User: The target is a diguanylate cyclase from Gammaproteobacteria.

Target sequence: MLDIDHFKKINDTYGHLEGDRVLKKLGQLLISQSEKTDLVSRFVGEEFLIFRPNTNRDDMLLFCKKLHVLMADIVIGTISLKGSIGVSFFSERMTFDDVFTQADSALYNAKELGRNRTEIYSNN

Starting minibinder: MTKQEALEELTRRIEEIAPGDIIAIKIAYEFVLELNRLPDDADLEAVVEEFIRRLRRRLEEARRRRR

The predicted pose of the binder on its target:
């Protein structure tokens, strides 16, 4: 789960047209980095959900690291786009809501730890 | 048809029917879990068609709730 850092501030400072352009560019970026079995959804304003069924922990972390780098190429005025990412790895016993809730919790931790970072949900 | 080919086919069908919709991600998640449970000789084409029917049903329900 990905959320744009300070998106309300972007809209307040640069206008809703610039905010919409940022959302479109980020959506295009996520699709461009997707594999055949990946799905991307925009969820509630500036949040994006990315489903990657054919991955592992190491590849997912590399993917998230790459996303942070590529997002910085999206510039709003004089600032580069930043986002926070929360990751959950599903298992056969987890419902979609369980996986979603864990990813959302990890996203919250990424924001609490300073934003512009990826956090992975851990039961420990 | 392999399980990987079935997932690719479902994903392709989903992107045609409901690109960017969270309902599609829910269906894909459920399909992945079902693939892990299926025997090696399962009729994967029939399973793909069943999950596409579920997608269409849930999309219709969501459309009605917007009225």

All structures and binding changes here are computed predictions, unconfirmed by measurement.

Should I expect the binder substitutions G20W and I22P to boost binding?

Expert: Yes, a boost is likely. Loop residue G20 offers only a backbone hydrogen bond to target S41, whereas W20 spreads over target G27, I31, V40, S41 and F48. In helix 2, P22 keeps target F43 but gives up I22's contacts with S41, L49 and F96. Burying the large ring plausibly outweighs that loss, though neither substitution is tested alone. This variant becomes the template.

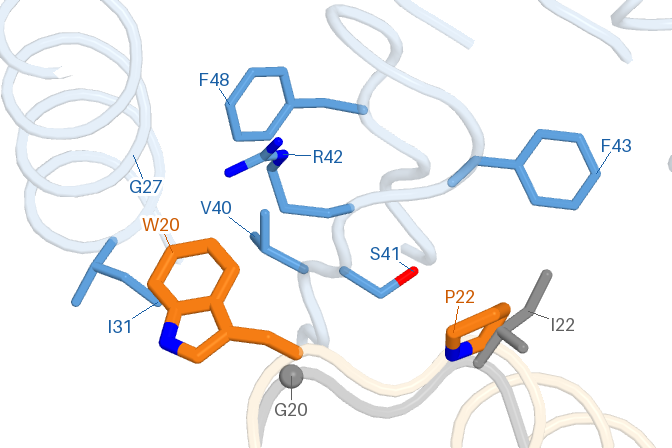
G20W and I22P near target I31, S41, F43 and F48, with old side chains gray, new ones orange and target residues blue. These views use one predicted model apiece and draw its polar contacts as dashes; some don't hold up in repeat predictions, and the text doesn't count them.

User: Predict the consequence of E8W and L33M for target engagement.

Expert: Probably weaker engagement. In helix 1, position 8 shifts from target K36 to T37, a polar loop that may offer tryptophan little. M33 in helix 2 adds target F90 to its E92 contact, but binder Y29 stops packing against target M94. The template stays.

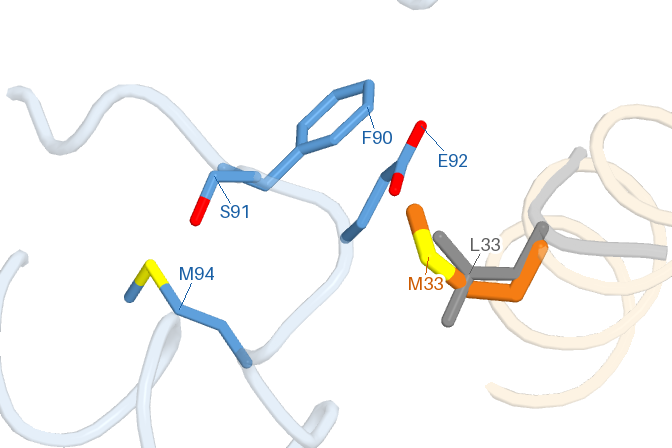
L33M beside target F90 and E92.

User: Does the E15R, K26S variant bind more tightly than the template?

Expert: No, about as tightly, by prediction. E15 in helix 1 only grazes the target, while R15 hydrogen-bonds to the backbone of target E35, K36 and D38. Such bonds may gain little when they replace bonds to water. S26 in helix 2 still meets target F96, and binder L33 loses target E92. Neither substitution is kept.

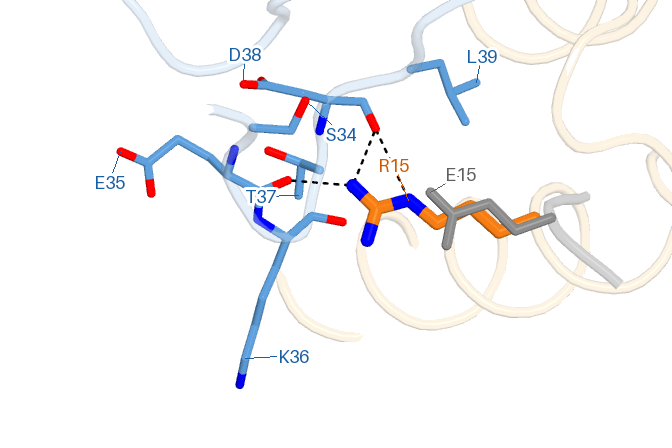
E15R beside target E35, K36 and D38.

User: Classify the effect of A24T and K26Y on affinity: enhancing, neutral, or detrimental?

Expert: Enhancing, in the model. T24 in helix 2 brushes target L39 as alanine does. Y26 keeps lysine's partner, target F96, and an aromatic ring may suit that phenylalanine better. Binder W20 and P22 gain target R42 and S41 respectively, while I25 loses S41 and Y29 its packing with M94. Both substitutions enter the template.

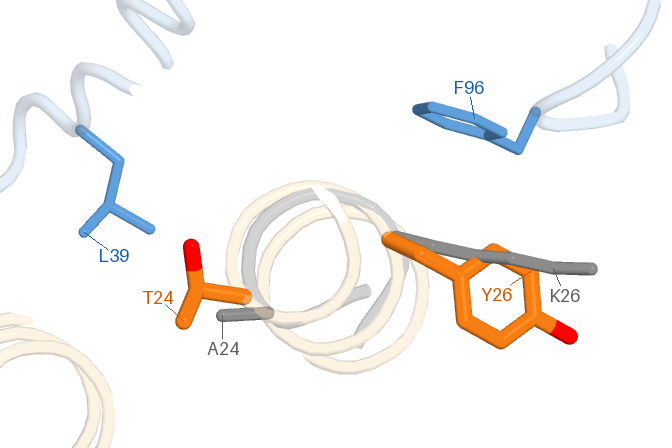
K26Y and A24T with target F96 and L39.

User: Determine whether the Y26L, Y29N variant retains, exceeds, or falls short of the template's binding.

Expert: It is predicted to fall far short. Y29, in helix 2, nestles among target F51, F90, T95, F96 and V99 and hydrogen-bonds to the M94 backbone. Small, polar N29 reaches only F51 and F90. L26 still touches target F96, so the underfilled pocket is the likelier cause, though binder W20 and P22 also lose contacts. The template stands.

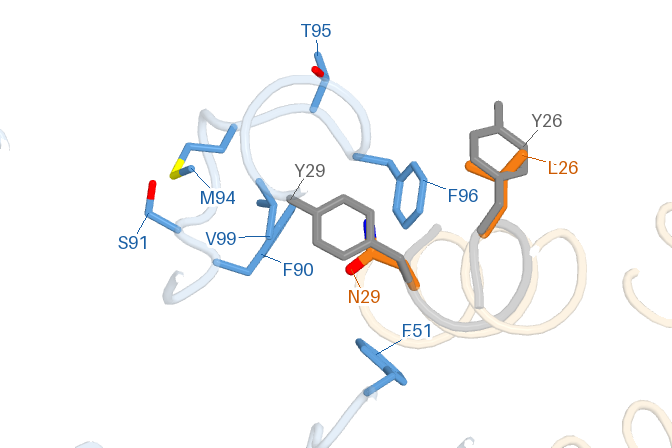
Y29N and Y26L among target F51, F90, M94 and F96.

User: Should I expect Q4S and P22W to boost binding?

Expert: No, expect about the same binding. Shortening Q4 in helix 1 removes its hydrogen bond to target N54. W22 keeps target F43 and trades S41 for F96, while binder N36 picks up target E92. The gains and losses may cancel, or both positions may tolerate these changes. The template is unchanged.

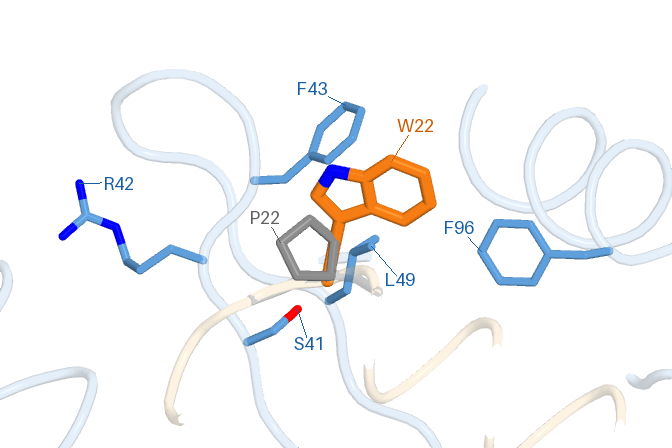
P22W near target S41, F43 and F96.

User: What do D21E and L33F do to target engagement?

Expert: They probably weaken it greatly. Loop position 21 skims target S41 with either acid, and F33 rests against target E92 as leucine does. Binder P22 loses target S41, but the contacts hardly explain so large a drop. Both substitutions are discarded.

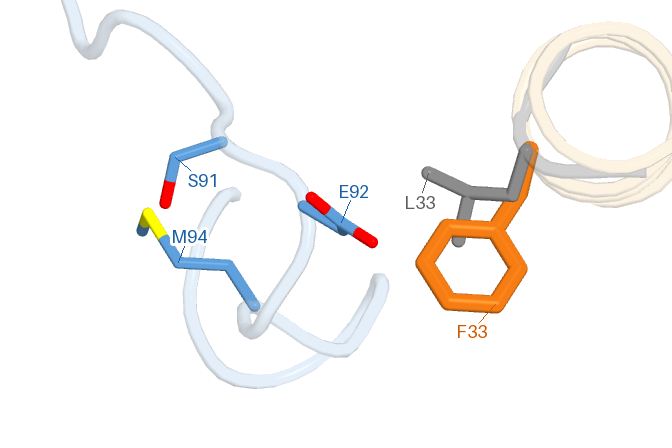
L33F beside target S91, E92 and M94.

User: Does the L7S, V32W variant bind more tightly than the template?

Expert: No, less tightly, according to the prediction. L7 in helix 1 lies against target T37 and P53, whereas serine scarcely reaches T37. V32 in helix 2 fits against target F51 and F90, but tryptophan sits by P53 and N54 instead, perhaps for lack of room. Each change gives up nonpolar packing, and the template stays.

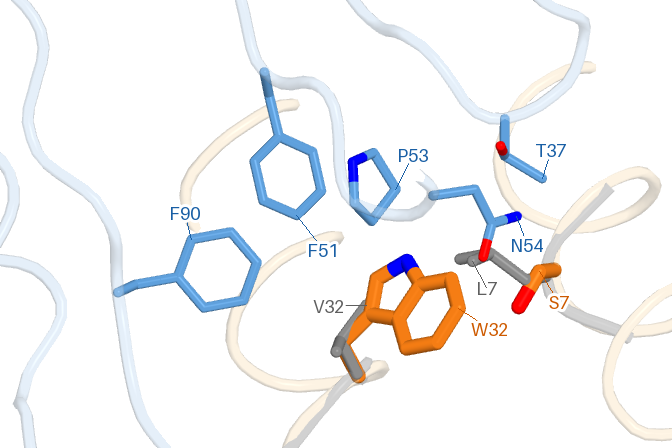
V32W and L7S near target T37, F51, P53 and F90.

User: How would you classify the effect of L7M and L33A on affinity?

Expert: Detrimental, as modelled. M7 preserves the contacts with target T37 and P53, while A33 no longer reaches target E92 and binder P22 loses target S41. The shorter side chain at 33 could be responsible, as could a poorer fit of flexible methionine. The template keeps both leucines.

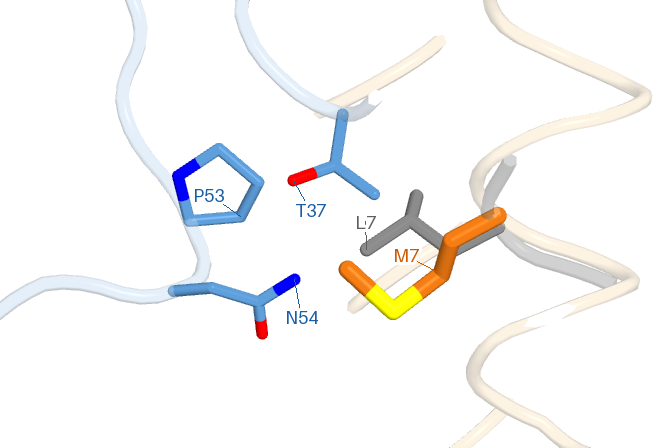
L7M against target T37 and P53.

User: Does the W20D, Y29F variant retain, exceed, or fall short of the template's binding?

Expert: It likely falls short. D20 still touches target R42 and hydrogen-bonds to its backbone, but abandons the rest of tryptophan's patch, including I31, V40 and F48. F29 preserves tyrosine's packing, yet has no hydroxyl to bond with the target M94 backbone. Either loss could matter, and binder I14 and P22 shed contacts too. Neither substitution carries forward.

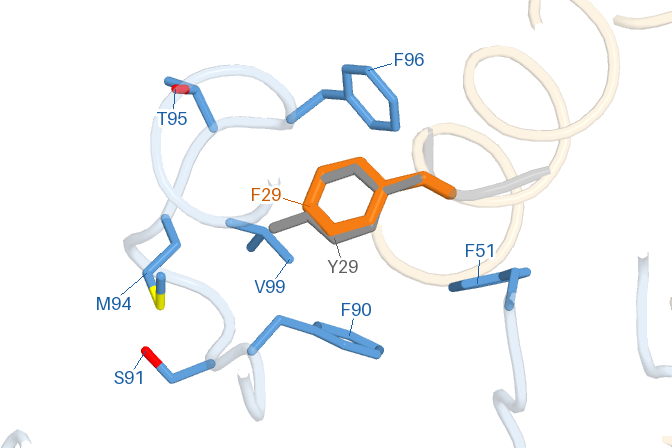
Y29F among target F51, F90, M94 and F96.

User: Should I expect a boost from W20N and I25W?

Expert: No, expect a steep decline. N20 makes only glancing contact with target S41 and R42, vacating the hydrophobic patch. In helix 2, I25 sits on target L39, L49, F51 and F96. W25 leaves L39 and F51 for F43 and a hydrogen bond to S41. Binder Y26 gains a hydrogen bond to target D97, but the new bonds apparently cannot replace the lost packing. The template holds.

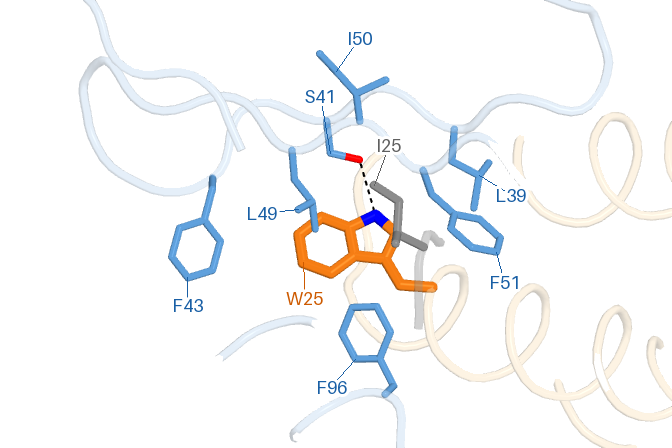
I25W near target L39, S41, F43, L49, F51 and F96.

User: Predict the consequence of E8R and R37V for target engagement.

Expert: Probably much weaker engagement. E8 lies against target K36 and T37, while R8 only brushes T37. Putting a positive charge near that lysine may be unfavorable. In helix 2, V37 drops arginine's faint contact with target E92, possibly removing another charge attraction. The template remains.

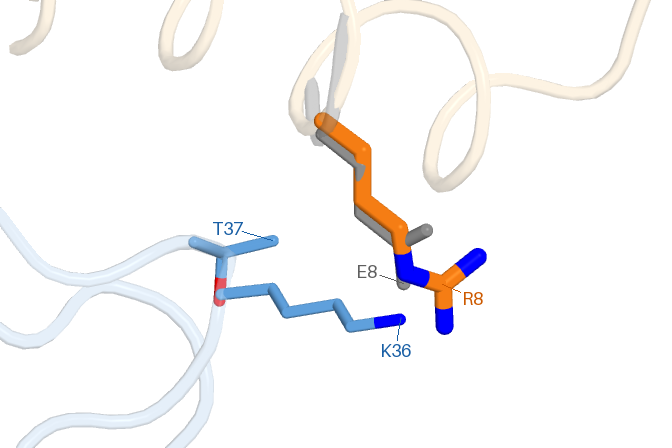
E8R beside target K36 and T37.

User: Is the E8K, I25V variant a tighter binder than the template?

Expert: No, it is predicted to bind less tightly. K8 keeps target T37 but loses K36, again consistent with a preference for an acid here. V25, one carbon shorter than isoleucine, retains target L49, F51 and F96 but misses L39. Their separate costs are unknown, and neither is adopted.

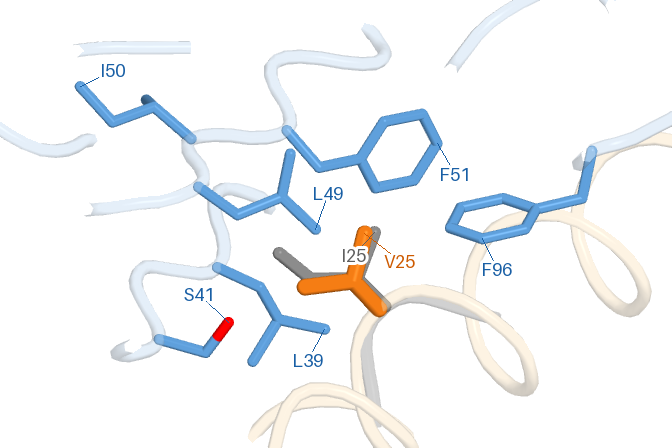
I25V over target L39, L49, F51 and F96.

User: Classify L7N and P22Q for affinity: enhancing, neutral, or detrimental?

Expert: Strongly detrimental, in the prediction. The variant has no reliable placement on the target, so its contacts cannot be read. Polar amides replace L7, which covers target T37 and P53, and P22, which meets target S41 and F43. Losing nonpolar surface at both sites is a plausible cause. The template is retained.

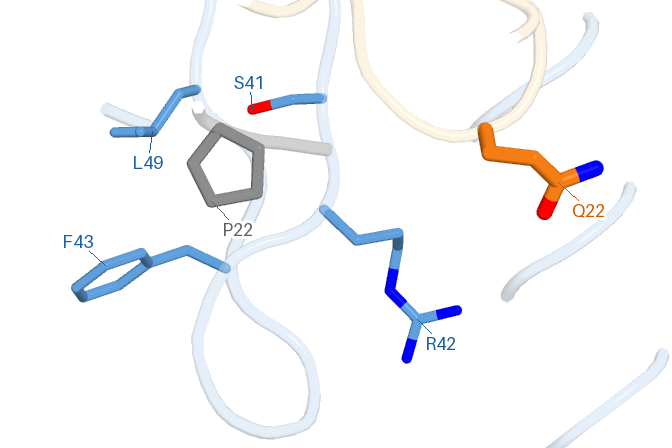
P22Q near target S41 and F43, with the variant laid onto the template's pose.

User: Determine how the E15P, Y29W variant compares with the template in binding.

Expert: It is expected to fall short. P15 still touches target L39, but proline can distort a helix. W29 keeps target F90, T95 and F96 while losing F51, V99 and the bond to M94, suggesting that a larger ring fits this pocket less well. Binder W20 and P22 also lose contacts, although T11 gains a hydrogen bond to the target K36 backbone. The template stays.

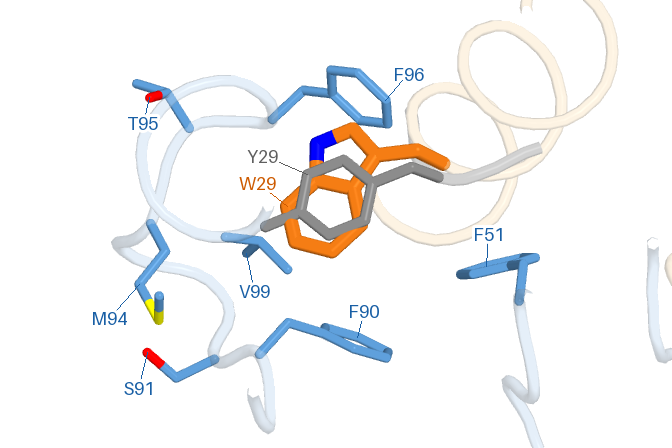
Y29W among target F51, F90, F96 and V99.

User: Should I expect Y29Q and V32E to boost binding?

Expert: No, expect a large decline, with no trustworthy model of how the variant docks. In the template, Y29 and V32 together cover target F51 and F90. An amide and an acid would probably be costly to bury against those rings. Both substitutions are dropped.

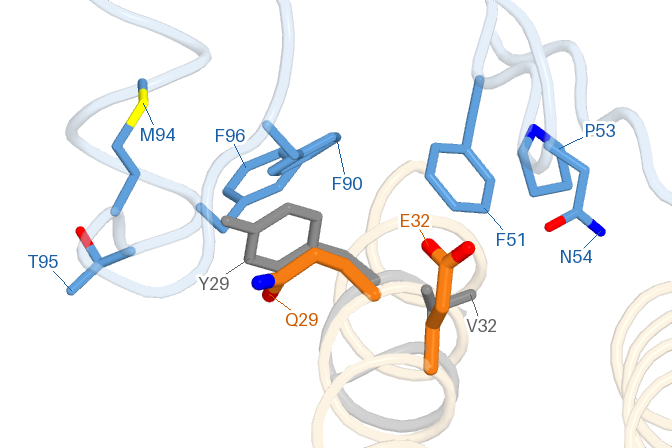
Y29Q and V32E near target F51, F90 and F96.

User: What consequence do E15F and A62R have for target engagement?

Expert: Probably stronger engagement. F15 meets target L39 as glutamate does, but offers that leucine a nonpolar ring. Binder T24 now settles against L39 too, while E8 loses target T37. Position 62, in helix 3, has no lasting target contact before or after. That points toward F15, though an indirect effect of R62 remains possible. Both join the template.

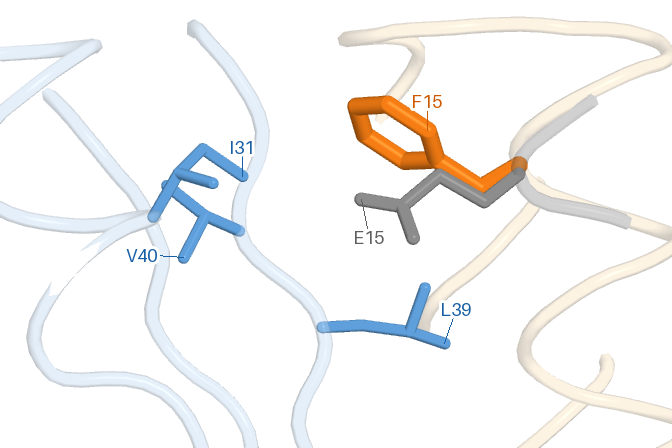
E15F near target I31, L39 and V40.

User: Does the P22R, A28Y variant bind more tightly than the template?

Expert: No, the prediction is less tightly. R22 touches target F43, which proline now only skims. In helix 2, A28 contacts just target F51, while Y28 adds T37, L39, P53 and a hydrogen bond to the T37 backbone. However, binder L7, T11 and T24 lose target P53, T37 and L39 respectively, so tyrosine may be displacing its neighbors. Gains at binder F15, I25 and Y29 apparently do not compensate, and the template stays.

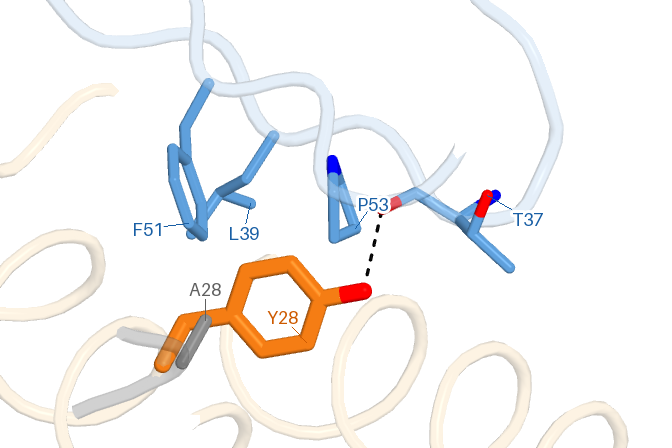
A28Y against target T37, L39, F51 and P53.

User: Which design is best overall, and what does this target want from a binder?

Expert: The best carries E15F, G20W, I22P, A24T, K26Y and A62R. It is predicted to bind far better than the start, with a confidently modelled interface.

Final sequence: MTKQEALEELTRRIFEIAPWDPITIYIAYEFVLELNRLPDDADLEAVVEEFIRRLRRRLEERRRRRR

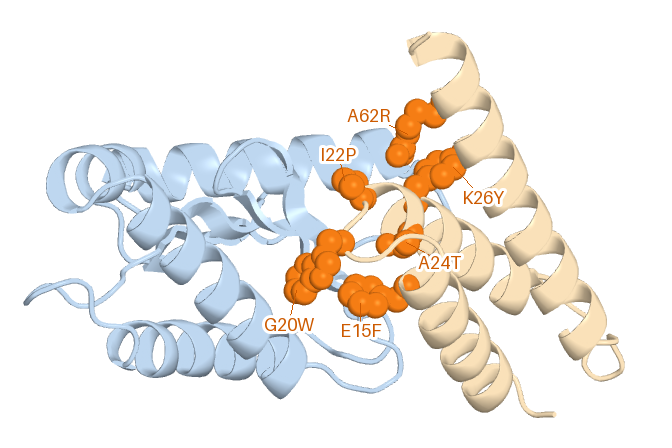
The whole final complex, with the target pale blue, the binder pale orange and side chains that differ from the start as orange spheres.

Substitutions come in pairs, so individual preferences are inferences. The predictions favor well-fitted nonpolar cover of the target's strands and nearby aromatic residues. Binder W20 supplies a large ring over target I31, V40 and F48. Binder I25 provides a branched side chain spanning target L39, L49, F51 and F96. Binder Y29 fills the pocket around target F51, F90, F96 and V99 and bonds to the M94 backbone, and every variant replacing it fares worse.

Around this core, the predictions favor aromatic F15 at target L39 and Y26 at F96, small A28 and compact V32 at F51, and L7 at T37 and P53. They also favor acidic E8 beside target K36 and keeping leucine at binder position 33.

They disfavor polar replacements at binder positions 7, 20, 29 and 32, positive charge at 8, proline at 15, and bulky rings at 25, 28 and 32. Extra hydrogen bonds bring no predicted benefit in variants that give up existing packing.